# Stepwise edits to a minibinder against a RelE/ParE family toxin

The starting design is a 66-residue minibinder with three helices, modelled against a type II toxin-antitoxin system RelE/ParE family toxin from Micrococcaceae. All structures and effects on binding described here come from computation, and none has been measured.

Target sequence: MADQVKRQWRWYSPRNEGQPVAKRELLDLPKHGQGALIAAMKRYSTGSERSGEVKPIEDHLMELRTQVGNDPFRLIFFRDTPVHAIALHVFYKNQKKLPRQNKKIAKDRLKTWRQAHRDDVDTRD

Starting binder sequence: DSEDDEAYRLFKMALFDMVKERLKNAADNPSGEAIRIRALTYVRAYEDGGQETKSKVIDILLSDDD

Modelled complex:
Amino acid sequence: MADQVKRQWRWYSPRNEGQPVAKRELLDLPKHGQGALIAAMKRYSTGSERSGEVKPIEDHLMELRTQVGNDPFRLIFFRDTPVHAIALHVFYKNQKKLPRQNKKIAKDRLKTWRQAHRDDVDTRD
Amino acid sequence: DSEDDEAYRLFKMALFDMVKERLKNAADNPSGEAIRIRALTYVRAYEDGGQETKSKVIDILLSDDD
């Protein structure tokens, strides 16, 4: 029988100190957005995400998509391993921002995160 | 105003539902009242806490531990 899905969230930080930047972005959202995204994160961690809640954006990037009334809240992440999901960027999707800006932020953070962890897991022979 | 009240109510409902689901997965089969009391405790800690307390509550809610 297939095992239950189990994933663990990590939060992007440019350094391993202080509050992670991605978590601070979540805490800066309106409280209903915080609750909606935390609930979506929990559902993803157990493989119970709702239809349409997780979407690929490009390459390795994925997005948690929530809506509370007319307020869309998004979290861009990637799967570092089968069991670790790295939250890269959290935002309220307003109609006045270019969508490219949020994707660029997440792509830059993915690059930074991978470079910071390359030396720890580099197994070049 | 009424939009802020609705946003606040939805926030509480989302946190309450998540805490309730966590407690059901903890085994023991707790009573509905025990679930409500514990869920309200986490909700209040989140609402009243500063950034660091909110961060700790989030970590607890997202973990598989009790």

The binder lies against a helical stretch of the target that runs from K23 to K42. From binder helix 1, A7, L10, F11 and M18 meet target H32, V68, G35 and K42, respectively. Binder Y46, in helix 2, hydrogen bonds to target Q34.

In binder helix 3, Q51, K54 and I58 gather around target L27, and I58 also reaches target I38. Target K23 forms a hydrogen bond with binder S55 and a salt bridge with binder D59. At the end of this helix, the backbone of binder L61 hydrogen bonds to target K42, while binder L62 rests against target M41 and K42. Binder D64, in the tail, touches target K6 and forms a salt bridge with target K42.

## 1. A7G+E21A+D59E

Binding-wise, the A7G+E21A+D59E mutant is predicted to improve on the starting design. Glutamate is one methylene longer than aspartate, and binder E59 keeps the salt bridge to target K23 while also lying against that lysine and hydrogen bonding to target W11. Binder A7 rests on target H32, whereas G7 only grazes target H32, G35, A36 and V68. Binder position 21 has no steady target contact in either form. Elsewhere, binder M18 leaves target K42 and binder I58 leaves target L27.

The longer reach of E59 or the smaller size of G7 could contribute, but their effects cannot be separated here. All three edits are carried forward.

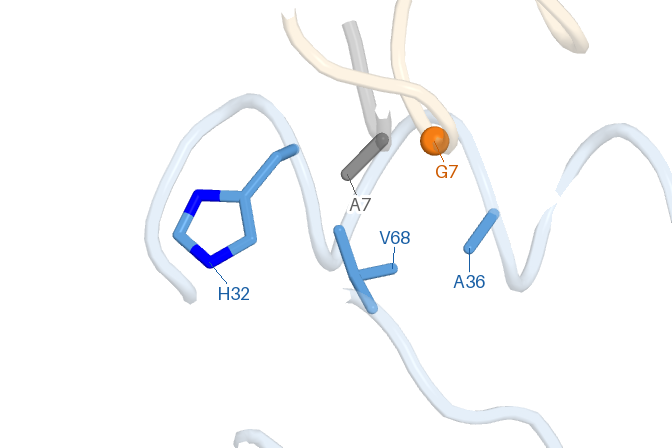
A7G near target H32, A36 and V68, with the old binder laid onto the new pose, the old side chain in gray, the new residue in orange and target residues in blue. Here and below, any dashes link polar atoms that lie close in one sampled model; the description keeps to bonds found in a majority of the models.

## 2. G7Y+Y8D

Predicted binding to the target under G7Y+Y8D is impaired relative to the best design so far. Both positions are in binder helix 1, where the new Y7 lies against target K31 and H32. Binder Y8 leans on target K31, but its replacement D8 makes no lasting contact, despite a charge that could pair with lysine. Binder M18 regains target K42, and binder L61 stops resting against it.

A bulky ring may fit poorly where glycine lets the helices approach, or the loss of nonpolar surface at position 8 may be the cost. Neither edit is kept.

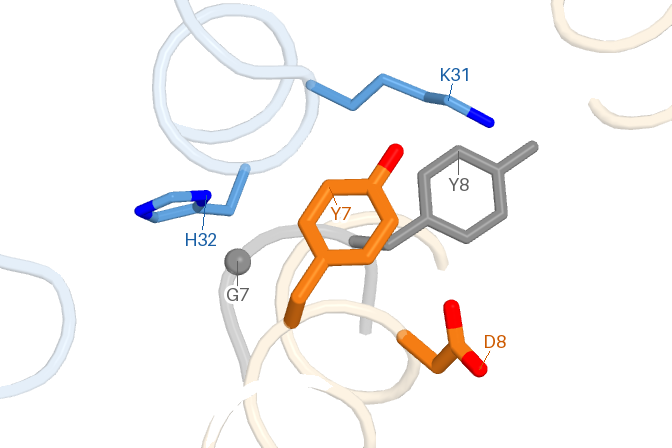
G7Y+Y8D beside target K31 and H32, with the old binder laid onto the new pose.

## 3. S2T+E47S+L62V

If S2T+E47S+L62V is introduced, predicted binding goes down. Binder position 2 stays clear of the target, and E47S removes only a faint contact with target K31. Binder L62 sits among target W9, M41 and K42. The shorter V62 keeps W9 and M41 and adds a backbone hydrogen bond with W9, but no longer reaches K42. Binder L61 also loses its packing against K42, while binder I58 gains target W11 and L27, and binder S63 bonds to the target W9 backbone.

The new contacts apparently fail to offset poorer packing around target K42, although L62V is not tested alone. The edits are dropped.

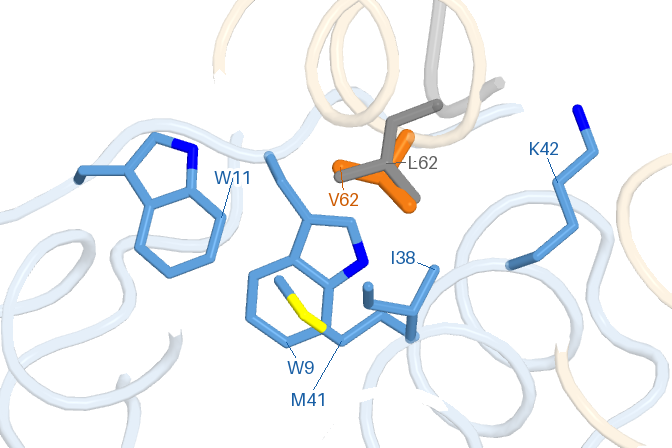
L62V among target W9, W11, I38, M41 and K42.

## 4. Y8M+N25R

According to the prediction, Y8M+N25R makes the binder better at holding the target. Binder M8 lies against target K31, as the tyrosine does before it. Binder position 25, in helix 1, is away from the target as either asparagine or arginine. In the tail, binder D64 gains a backbone hydrogen bond to target K42.

Flexible, nonpolar methionine may follow the hydrocarbon stem of a lysine better than a rigid ring does, but an indirect effect of R25 is also possible. Both edits enter the best design so far.

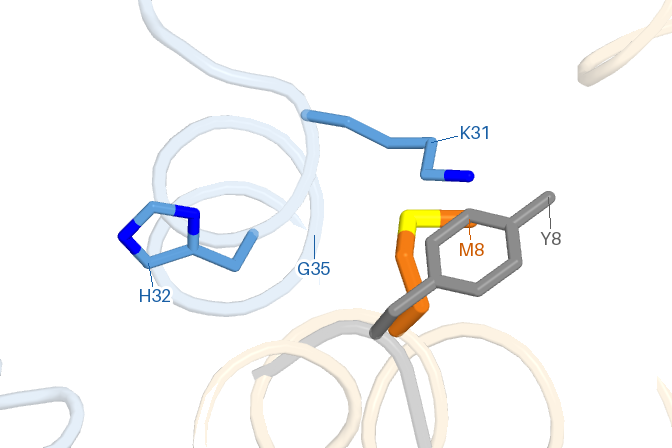
Y8M near target K31, H32 and G35.

## 5. I58L+L61F+L62G

The combination I58L+L61F+L62G greatly hurts predicted binding. The mutant cannot be placed on the target with confidence, so its contacts are unknown. Before the edits, binder I58 meets target I38, binder L61 holds target K42 through packing and a backbone hydrogen bond, and binder L62 meets target W9, M41 and K42.

Glycine removes the side chain at position 62 and tends to destabilize helices, while the other edits reshape the same nonpolar face of helix 3. Any of these could be responsible, and none is kept.

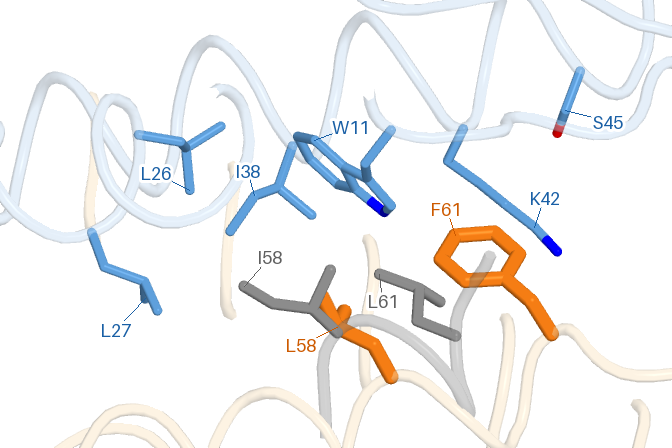
L61F and I58L, with the mutant laid onto the earlier design's pose near target W11, L27, I38 and K42.

## 6. Q51A+E59Y+L62D

For Q51A+E59Y+L62D, computed binding is far weaker than that of the best design so far, and the binder adopts a different pose. Binder A51 lacks the contact that Q51 makes with target L27, and binder Y59 retains none of the glutamate's interactions with target K23 and W11. Binder D62 forms a salt bridge with target R65, away from the leucine's site at target W9, M41 and K42.

Removing a charge that complements K23 while placing one at a nonpolar site plausibly undoes the original fit of helix 3. The mutant is discarded.

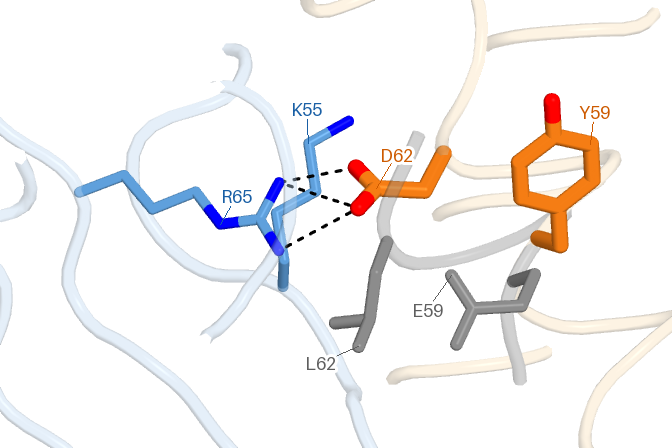
L62D and E59Y with target K55 and R65, the old binder laid onto the new pose.

## 7. D4T+F11Q+Q51M

The D4T+F11Q+Q51M mutant is expected to be severely impaired in binding, and its pose shifts. Binder T4 loses the slight contact that D4 has with target H32. Binder F11 covers target G35 and I38, whereas Q11 meets target K31 instead. Binder M51 keeps target L27 and adds target R24. In the shifted pose, binder M18 meets target I38, A39 and K42, but binder L62 leaves target W9, and binder L61 and D64 lose contacts with target K42.

A glycine in a target helix leaves a shallow surface that an aromatic ring can cover well. Losing that fit is a plausible cause, though F11Q is not isolated. The edits are not kept.

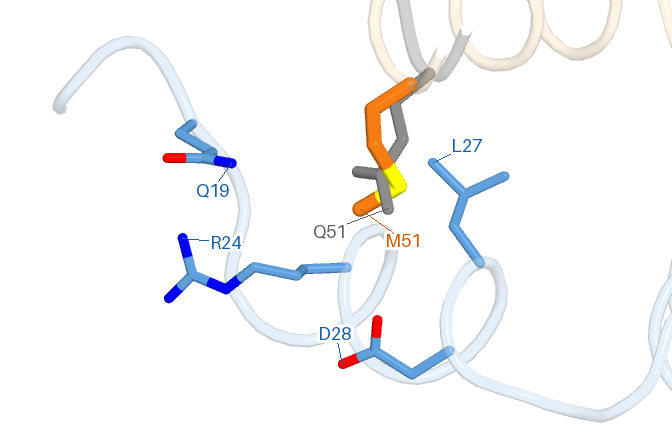
Q51M near target Q19, R24, L27 and D28.

## 8. K12R+S55D

Under K12R+S55D, modelled binding is impaired. Binder position 12, in helix 1, has no stable target contact with either basic residue. In helix 3, binder S55 hydrogen bonds to target K23, and D55 instead lies against that lysine and forms a salt bridge with it. Binder D66 also gains a salt bridge with target K42.

These contacts look favorable and do not explain the decline. An exposed ion pair may return too little to pay for the water it displaces. Both edits are dropped.

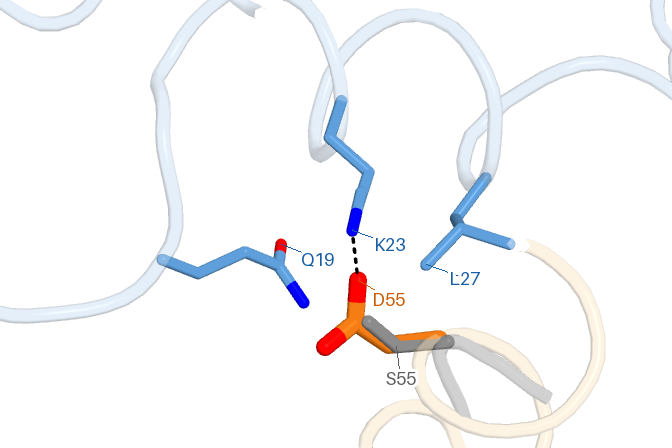
S55D near target Q19, K23 and L27.

## 9. S55D

With S55D alone, predicted binding goes down. Binder D55 touches target K23, but loses the serine's hydrogen bond and forms no salt bridge. One helical turn away, binder E59 loses its hydrogen bond to target W11 and its packing against target K23. The backbone bond from binder D64 to target K42 also disappears.

This mutant shows that S55D is unfavorable by itself. One interpretation is that target K23, already paired with binder E59, is better served by a small neutral partner than by another carboxylate. Serine stays.

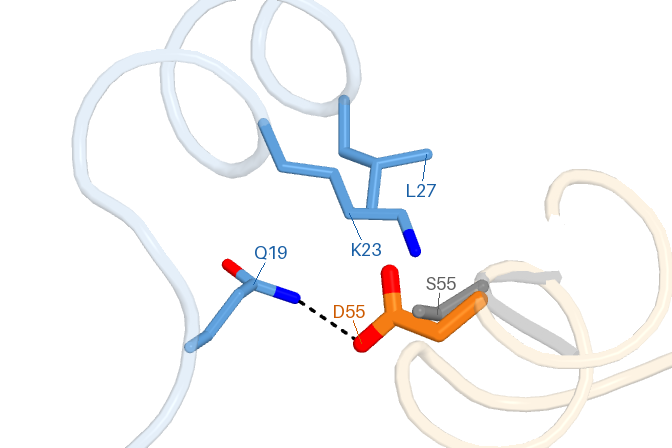
S55D as a single edit, with target Q19, K23 and L27.

## 10. L62A+D64E

The prediction is that L62A+D64E makes the binder much worse at holding the target, and no reliable pose emerges. Alanine is too short to span target W9, M41 and K42 as binder L62 does. D64E lengthens a tail residue whose backbone bonds to target K42, but preserves its charge.

The loss of leucine is the likelier cause, since the other edit is conservative, but this remains an inference. Neither is carried forward.

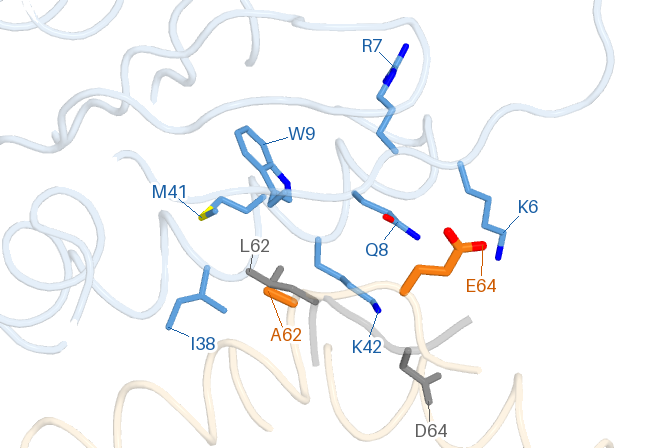
L62A+D64E near target K6, W9, I38, M41 and K42.

## 11. L10A

L10A, evaluated alone, helps predicted binding. Binder L10, in helix 1, only brushes target A39 and R50 in the best design so far, and A10 keeps just the light contact with A39.

No new interaction accounts for the gain. Alanine favors helix formation, and removing a large side chain that contributes little may let helix 1 settle more comfortably. The edit is carried forward.

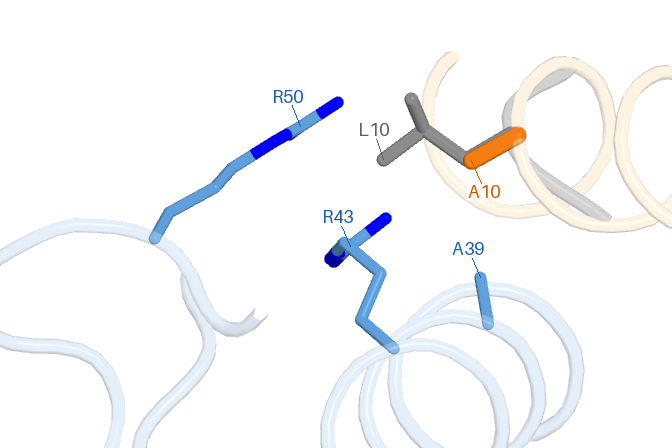
L10A near target A39, R43 and R50.

## 12. E47R

The E47R mutant has predicted binding on par with that of the best design so far. Binder E47, in helix 2, has no steady target contact at this stage, and R47 only skims target K31. Tolerance of a charge reversal suggests that this position lies outside the working interface. Glutamate is retained.

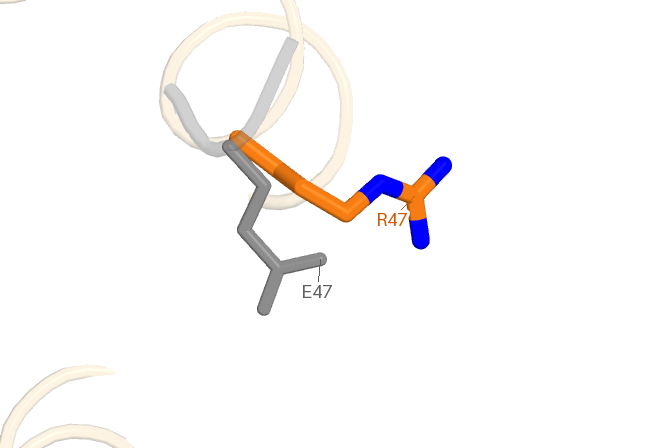
E47R in the binder, with no target residue close enough to be drawn.

## 13. Q51D

Binding-wise, Q51D is computed to leave the design essentially unchanged. Binder D51 lies against target L27, as Q51 does. This early position in helix 3 accepts a shorter, charged side chain, which suggests that the contact does not depend on the glutamine amide. The edit is not adopted.

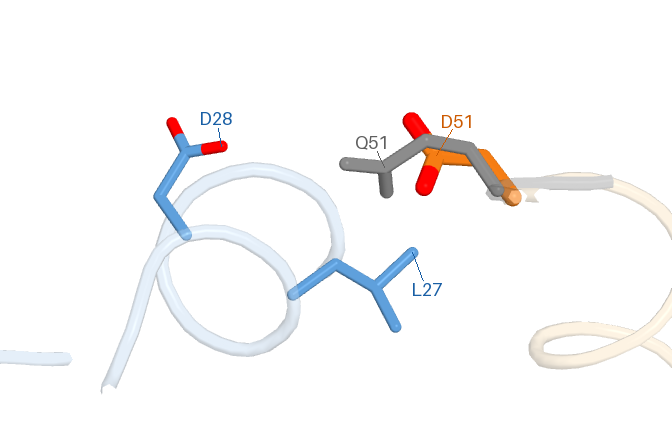
Q51D beside target L27 and D28.

## 14. A10I+Y46E+L62F

Predicted binding under A10I+Y46E+L62F is greatly impaired, and the binder's placement becomes too uncertain to assign contacts. A10I restores bulk at the binder position near target A39. Y46E removes the binder ring that rests on target I38 and hydrogen bonds to target Q34. L62F puts a larger, rigid side chain where the binder meets target W9, M41 and K42.

Each edit could disturb a different part of the interface, so the loss cannot be assigned to one. All are discarded.

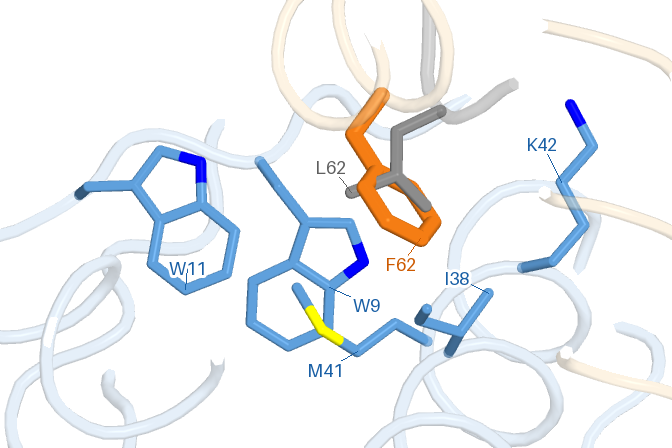
L62F with target W9, W11, I38, M41 and K42.

## 15. T53I+E59D+D66N

If T53I+E59D+D66N is introduced, predicted binding stays about level. Binder position 53, in helix 3, remains out of contact with the target. Binder D59 keeps the salt bridge to target K23, but gives up the glutamate's packing against K23 and its hydrogen bond to target W11. Binder N66 gains a hydrogen bond to target K42 that D66 does not make.

Either the extra reach of glutamate matters little, or the other edits compensate for its loss. This argues against crediting the gain in mutant 1 to D59E alone. The edits are not adopted.

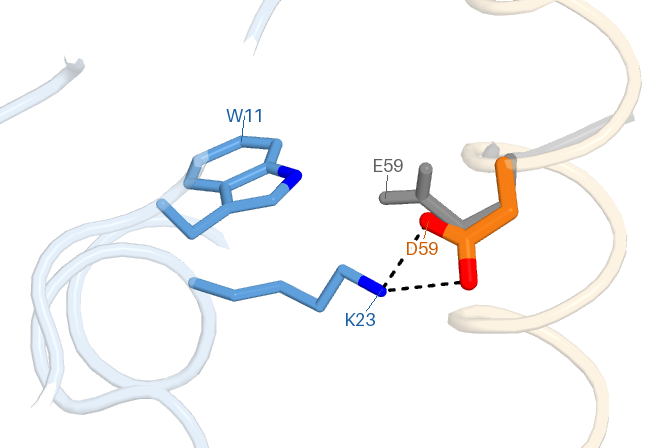
E59D near target W11 and K23.

## 16. M18H+S55D

According to the prediction, M18H+S55D makes the binder worse at holding the target. Binder H18, in helix 1, hydrogen bonds to target K42, where M18 has no regular contact. Binder D55 trades the serine's hydrogen bond with target K23 for one with target Q19, though it still touches K23. Binder D64 gains a salt bridge with target K6 and loses its backbone bond to target K42.

As in mutant 9, binder E59 loses its bond to target W11 and its packing against target K23. The added polar contacts appear insufficient to rescue S55D, and neither edit is kept.

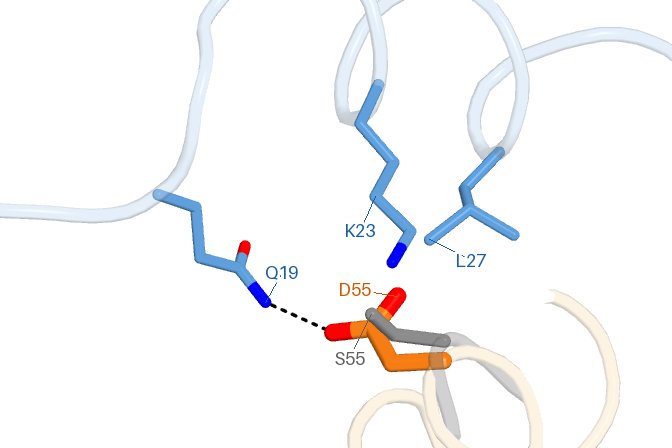
S55D in the double mutant, near target Q19, K23 and L27.

## The best design and what the target favors

The best design overall is mutant 11, which carries A7G+Y8M+L10A+E21A+N25R+D59E. It is predicted to bind far better than the starting design, and its interface is modelled with confidence. In it, binder D5 rests against target H32, and binder G7 forms a backbone hydrogen bond with target A36.

Final binder sequence: DSEDDEGMRAFKMALFDMVKARLKRAADNPSGEAIRIRALTYVRAYEDGGQETKSKVIEILLSDDD

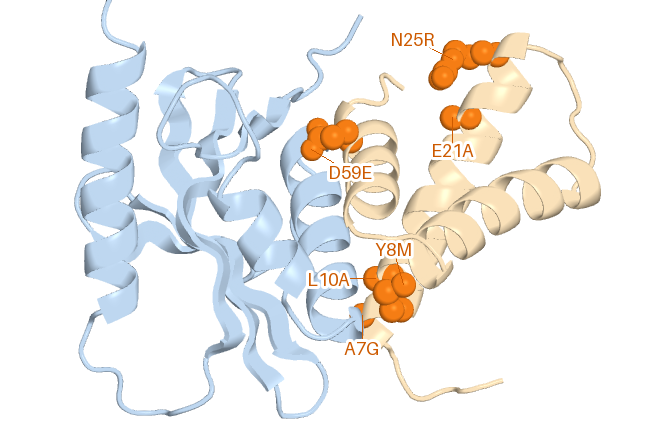
The whole final complex, with the target in pale blue, the binder in pale orange and the side chains that differ from the start as orange spheres.

The predictions favor a nonpolar center on the binder: aromatic F11 over target G35 and I38, Y46 against target I38 and Q34, I58 between target L27 and I38, L61 against target K42, and L62 among target W9, M41 and K42. Every mutant that replaces L62 fares worse, whether the replacement is smaller, larger or charged, although each also carries other edits.

In binder helix 1, the predictions favor small residues at positions 7 and 10 and methionine at position 8, beside target K31. Of these preferences, only alanine at position 10 is supported by a single edit. Opposite target K23, they favor neutral serine at binder position 55 and an acidic residue at 59, with no clear advantage for glutamate over aspartate. Binder positions 47 and 51 tolerate the charge changes tried.

The changes to avoid, on these predictions, are aspartate at binder position 55, added bulk at positions 7 and 10, and the exchange of central nonpolar side chains for polar ones. Extra salt bridges and hydrogen bonds around the edge do not by themselves improve predicted binding.